# Designing a minibinder against a CarD-like domain

The target, a CarD-like/TRCF RNAP-interacting domain-containing protein from a Vulcanimicrobiota bacterium: MSSMILEEGSKIFHSLHGLGTVESIEEKIVLGRPTRFTVSSFGDDGLKIMINLDRKDSMVRPVVETTEVPEIMQYLQSYELELPSKAPTRYTLNLNKLKTGDVFSLCEVIKSLTALSTRRKLSPKDQTMLEKSRRHLAEELGYVYQSDPGEMEARIDQACRFGFN

The starting binder, 86 residues long: EELTFEEIIILLIIVSFNLSEDDLIFAKRIGDILVLIFEDGDDVYVFIVDAEDGDIIEVSEYKASIADYEFHLDEDDGEVELKRVQ

At the site, the binder's fourth strand paired with the target's strand at K48, M50 and N52. Its first helix lay against target residues K28 to L31, its aspartates gathered around target R55, and residues 74 and 77 reached target K125 and L95. Every structure and binding outcome here was predicted, and none was measured.

## 1. E61K/Y62V/D74N

Binder E61 made a backbone hydrogen bond with target K48, Y62 rested on target L47, and D74 formed a salt bridge with target K125. The mutant was predicted to weaken binding relative to the starting design, which remained the current lead. K61 and V62 kept their partners, but N74 only grazed target Y91. The lost bridge, a smaller side chain at 62, or a lysine near K48 could each have contributed.

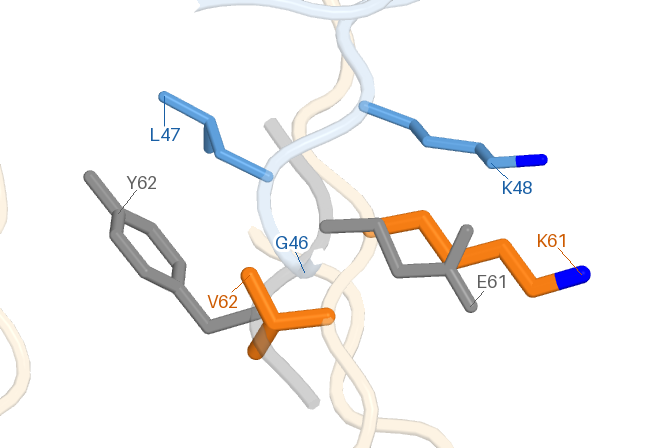
E61K and Y62V beside target G46, L47 and K48, with old side chains gray, new ones orange and target residues blue. In every panel, a dashed line is a polar contact in that particular model; the description keeps to bonds found in a majority of the models.

## 2. I14M

I14, in the binder's first helix, had no steady target contact. Methionine was predicted to be tolerated and was not kept. It also missed the target. Binder I9 left target L31, suggesting that this contact mattered little.

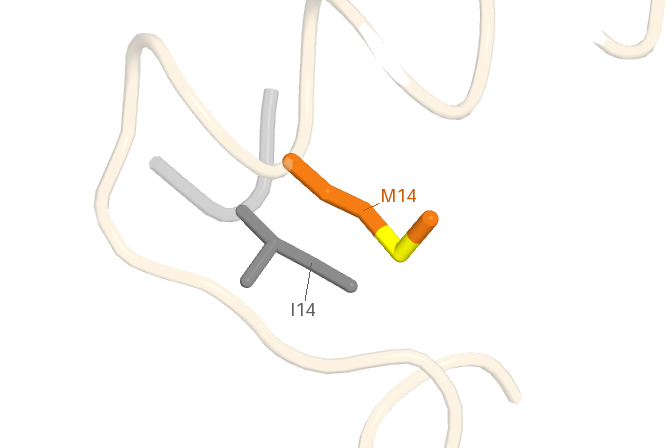
I14M, with no target residue close enough to draw.

## 3. D74N

This mutation, now alone, removed the charge that paired with target K125. Predicted affinity held steady, and the current lead stayed. N74 hydrogen-bonded to target Y91 while binder E79 bridged to target K132, perhaps compensating. Suspicion in mutant 1 therefore shifted toward positions 61 and 62.

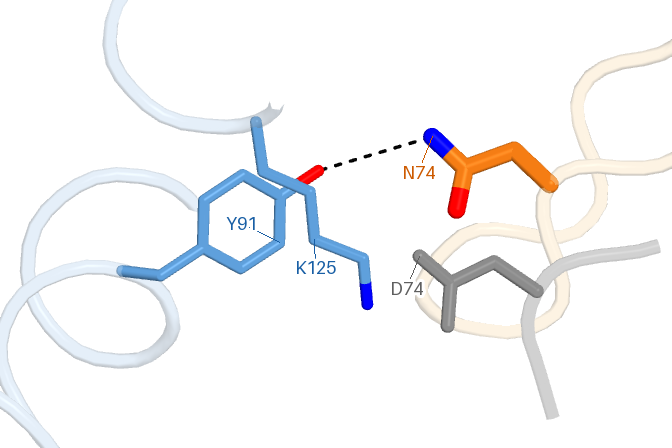
D74N with target Y91 and K125.

## 4. I9V/S16Q/E61S/E81A

Binder I9 touched target L31, S16 hydrogen-bonded to the backbone of target I29, E61 paired with target K48, and E81 brushed target K132. The combination underperformed in silico. V9 and A81 made no steady contact, and Q16 lay against K28 and I29 without the hydrogen bond. S61 kept its backbone pairing. A looser hold by the helix may explain the result.

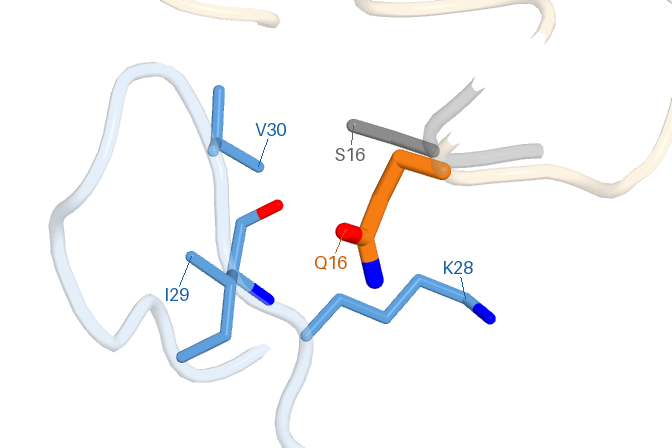
S16Q with target K28, I29 and V30.

## 5. F17M/D55S/V59A/D74L

Binder F17 sat on target K28 and M50, D55 bridged to target R55, V59 paired with M50's backbone, and D74 bridged to target K125. These mutations were predicted to diminish binding. M17 and A59 kept their partners, S55 offered R55 a hydrogen bond, and L74 scarcely reached target Y91. Binder S16 also lost its bond to target I29, so the cost may have been shared.

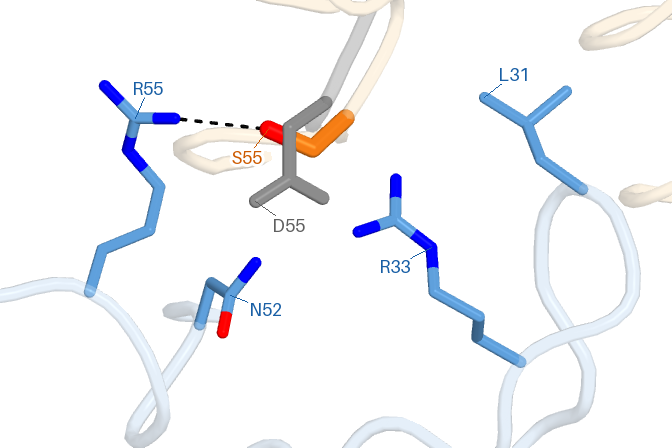
D55S with target L31, R33, N52 and R55.

## 6. F17L/E58L/D77S

Besides F17's contacts with target K28 and M50, this mutant involved binder E58, which hydrogen-bonded to target H14 and lay across I49 and I51, and D77, which touched target L95. Predicted affinity fell. S77 still touched L95, but L17 lost steady contact, L58 retained only I49, and binder S16's hydrogen bond disappeared. Leucine cannot replace glutamate's polar tip, which plausibly accounted for part of the loss.

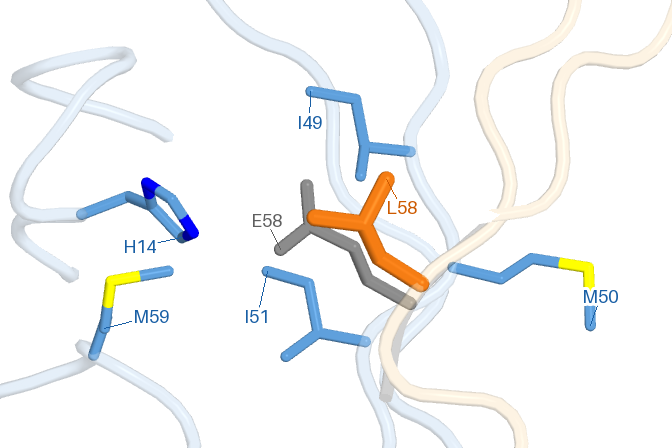
E58L with target H14, I49, M50, I51 and M59.

## 7. D50Y/D53S/D55L/S60M

The binder's three aspartates all bridged to target R55, with D50 also near the like charge of target D57. S60 skimmed target L47, K48 and I49. Predicted binding was essentially unchanged, and the mutant was set aside. The bridges vanished, although Y50 hydrogen-bonded to R55 and L55 leaned against it, while M60 settled on I49. Either the bridges were worth little, or new packing and relief of repulsion offset them.

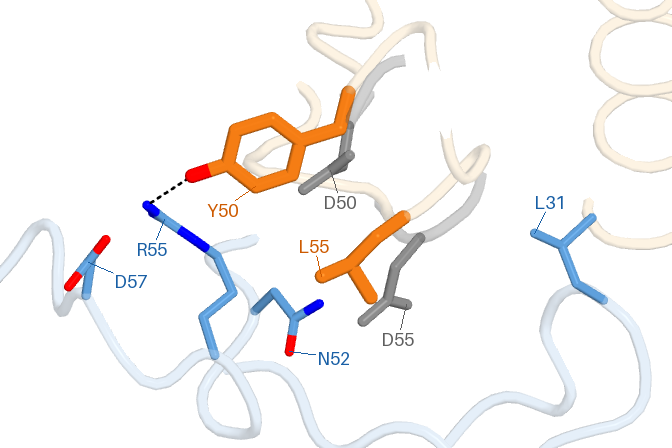
D55L and D50Y with target L31, N52, R55 and D57.

## 8. L12I/D53Y/Y62D

Binder L12 contacted target L31, D53 bridged to target R55, and Y62 covered target L47. The changes were predicted to be severely damaging. No reliable bound arrangement emerged, so contacts could not explain why. Placing a charge against the hydrophobic L47 was one possible cause.

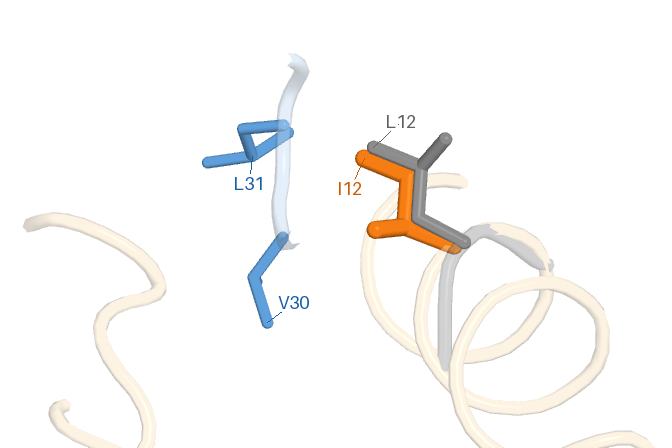
L12I with target V30 and L31.

## 9. S60L

Binder S60 only brushed target L47, K48 and I49. Leucine was predicted to strengthen binding, and this mutant became the current lead. L60 packed against L47 and I49. Alternate side chains on a strand point the same way, so these two offered a shared hydrophobic surface that leucine probably covered better than the small, polar serine.

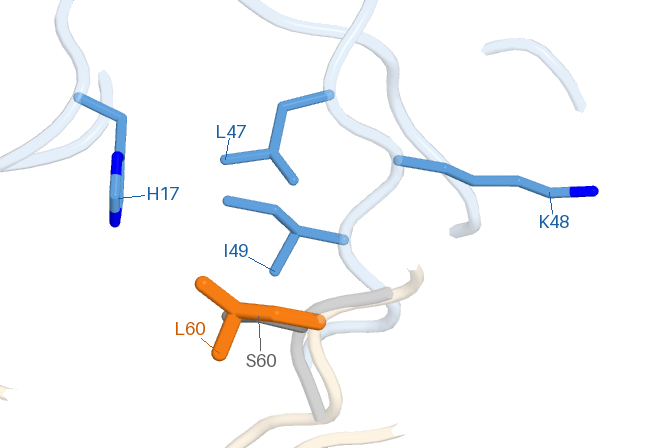
S60L with target H17, L47, K48 and I49.

## 10. L12I/D50P/E58Y/E81D

Binder L12 touched target L31, D50 bridged to target R55, E58 engaged target H14, I49 and I51, and E81 grazed target K132. Predicted affinity fell sharply. I12 kept its contact, but Y58 lost the H14 bond, P50 hardly reached R55, and D81 touched nothing steadily. Binder I56 also left target V30. Proline lacks a backbone NH and may have disturbed the binder's third strand, though no mutation was isolated.

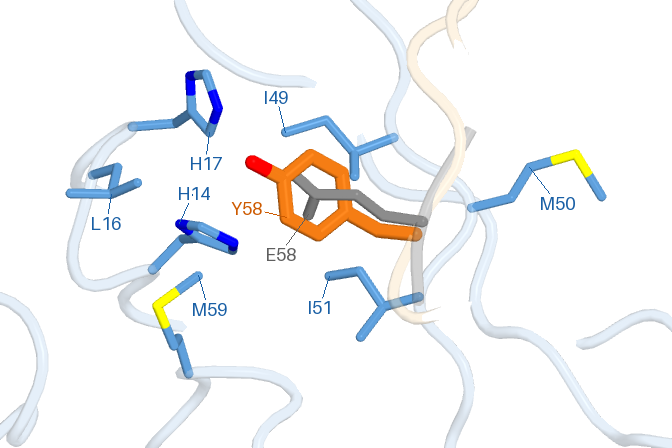
E58Y with target H14, L16, H17, I49, M50, I51 and M59.

## 11. S16E/D53T/I57L

Binder S16 bonded to the backbone of target I29, D53 bridged to target R55, and I57 paired with target N52 while touching R55. The trio outperformed the current lead in silico and replaced it. E16 kept the hydrogen bond and added packing on target K28 and I29, whereas Q16 had packed without bonding. T53 gave up the bridge, and L57 preserved its contacts. Binder E58 and V59 gained packing on target H14 and M50, so the benefit may have been distributed.

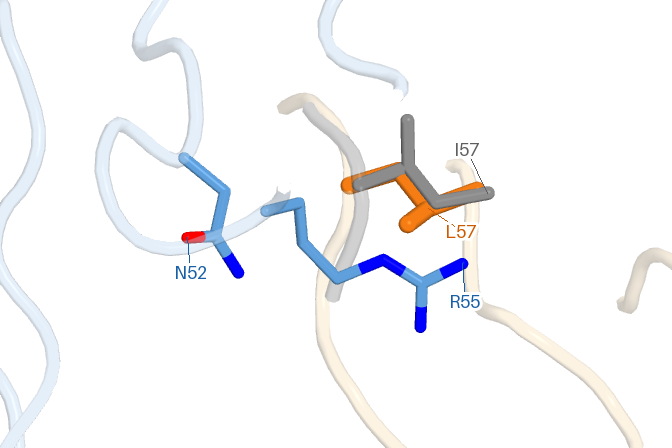
I57L with target N52 and R55.

## 12. L12S/E61Q/D77H/G78A

Binder L12 rested on target L31, E61 paired with target K48, and G78 made no steady contact. D77 now touched target Y91 and L95 and hydrogen-bonded to Y91. This set was predicted to boost binding and became the current lead. S12 bonded to L31's backbone, and binder F5 moved against L31. H77 spread over target Y91, T92 and L95, bonding to T92 and, through its backbone, to K99. Q61 and A78 added no contacts, so positions 12 and 77 were the likelier contributors.

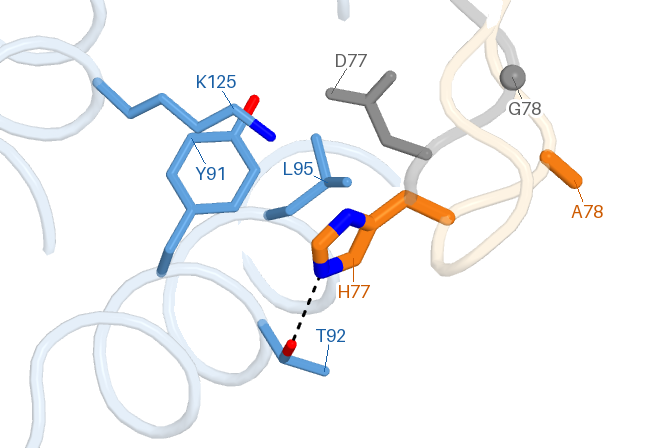
D77H and G78A with target Y91, T92, L95 and K125.

## 13. Q61R

Binder Q61 held target K48 through its backbone. Arginine was predicted to weaken binding and was dropped. The pairing survived, but binder D50 and D55 lost their bridges to target R55, which turned to binder E58. Both lysine and arginine at 61 had appeared in underperforming mutants, consistent with repulsion near K48, although the contacts did not show it directly.

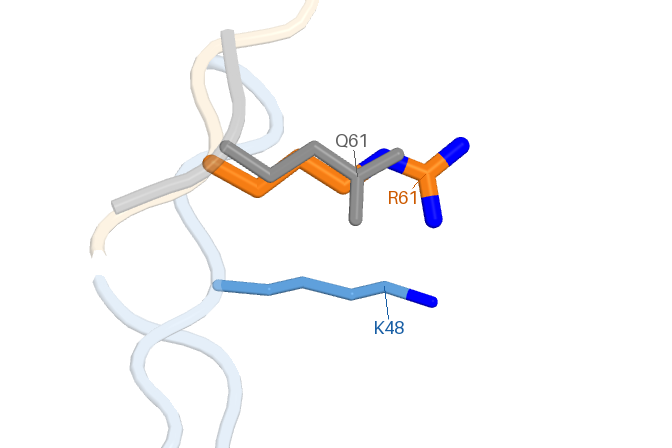
Q61R with target K48.

## 14. I13V/L60S/Y62L/D74E

Binder I13 grazed target V30, L60 covered target I49, Y62 lay on target L47, and D74 bridged to target K125. The mutant underperformed in silico. L62 and E74 kept their partners, but V13 lost contact, S60 only skimmed the strand, and binder H77 left target Y91 and T92. Reversing S60L was the likeliest cause, given mutant 9.

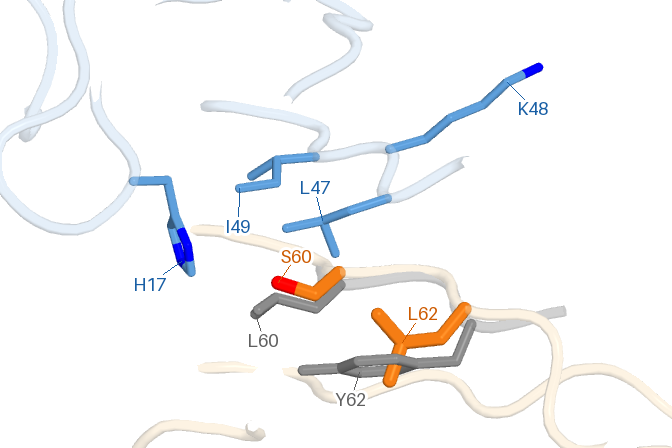
L60S and Y62L with target H17, L47, K48 and I49.

## 15. E1H/I33L/K63D

None of these binder residues touched the target steadily. The changes were predicted to be tolerated and were not carried forward. The new residues made no contact either. A bridge from binder R84 to target D45 may have balanced lost packing by binder Y62 and E79.

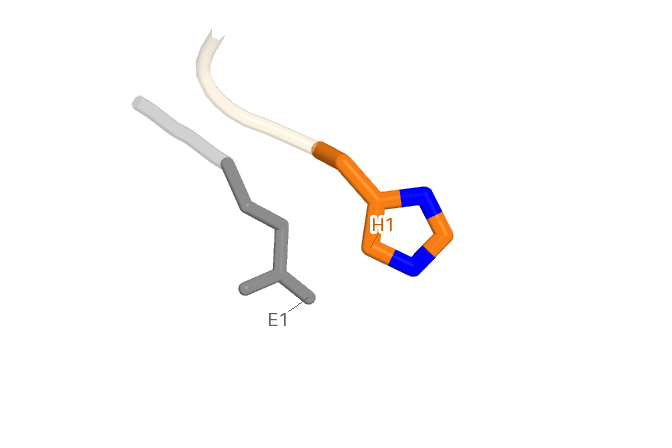
E1H, with no target residue near enough to draw.

## 16. D55R/L60W/H77N

Binder D55 bridged to target R33 and R55, L60 covered target I49, and H77 spanned target Y91, T92 and L95. Together the mutations were predicted to be damaging. The binder's new arginine sat near the like charge of R33, and binder D50 lost its bridge. W60 still touched I49, while N77 kept the T92 bond and L95 contact but lost Y91 and the bond to K99. Repulsion and reduced coverage probably both contributed.

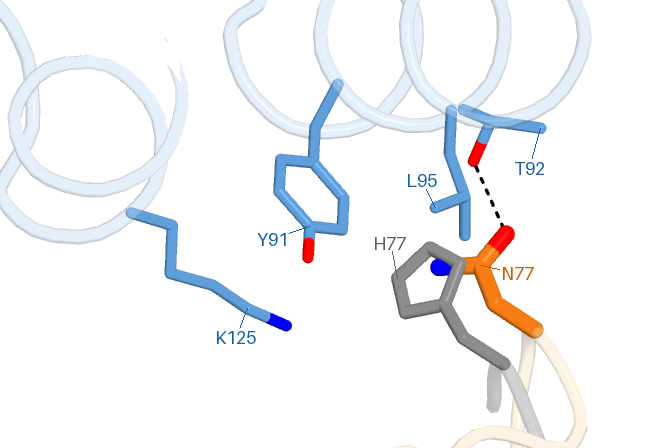
H77N with target Y91, T92, L95 and K125.

## 17. I13V

Binder I13 made only glancing contact with target V30. Valine left predicted affinity about level, and the current lead stayed. The contact disappeared, so it was probably dispensable and an unlikely cause of mutant 14's decline.

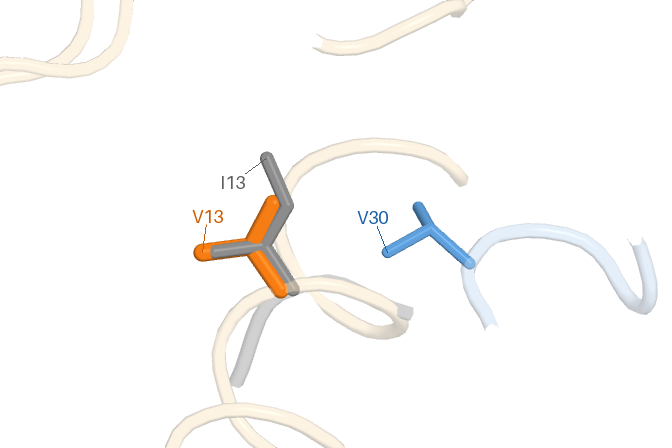
I13V with target V30.

## 18. I37V/K63D/S65P

Binder I37, in the second strand, and the loop residues K63 and S65 had no steady target contacts. The mutant was predicted to be advantageous and became the current lead. Its new residues also missed the target, so contacts did not explain the gain. Proline might have stiffened the loop, and K63D had already appeared in a neutral mutant.

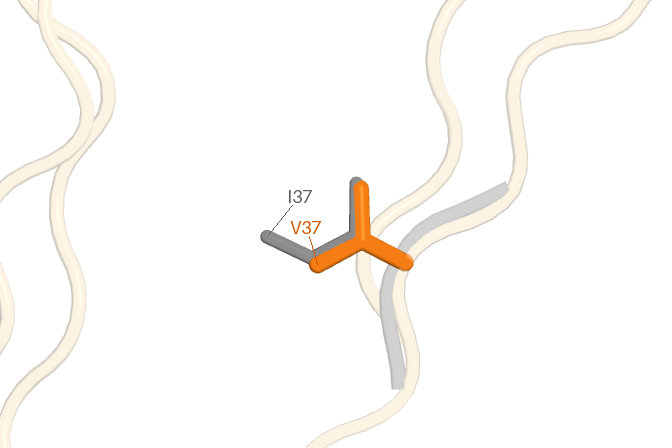
I37V, with no target residue within drawing range.

## What the predictions favor

The best design combined mutants 9, 11, 12 and 18. It far outperformed the start in silico, with a confidently predicted interface.

Its sequence: EELTFEEIIILSIIVEFNLSEDDLIFAKRIGDILVLVFEDGDDVYVFIVDAETGDILEVLQYDAPIADYEFHLDEDHAEVELKRVQ

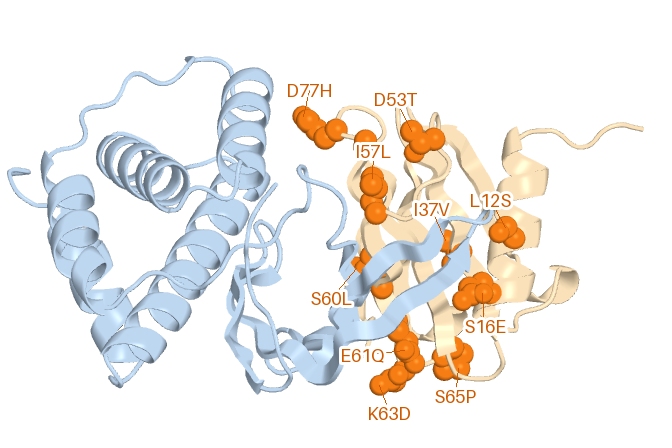
The final complex, with the target pale blue, the binder pale orange and side chains that differ from the start as orange spheres.

The predictions favored a binder strand paired through positions 57, 59 and 61 with target N52, M50 and K48. The clearest side-chain preference was leucine at 60, over target I49. The best design also kept hydrophobic I56 on target V30 and F37, glutamate at 58 for target H14, and tyrosine at 62 on target L47.

In the helix, the favored combination put phenylalanines at 5 and 17 against target L31 and M50, with serine at 12 and glutamate at 16 bonding to the target backbone. Histidine at 77 suited target Y91, T92 and L95. Most of these choices were tested only in groups. Acidic residues complemented the target's arginines and lysines, although the bridges from 53 and 74 appeared replaceable.

The predictions argued against a positive charge at 61 and serine at 60. With less certainty, they also disfavored arginine at 55, proline at 50, aspartate at 62, and losing the hydrogen bonds made by 16 and 58.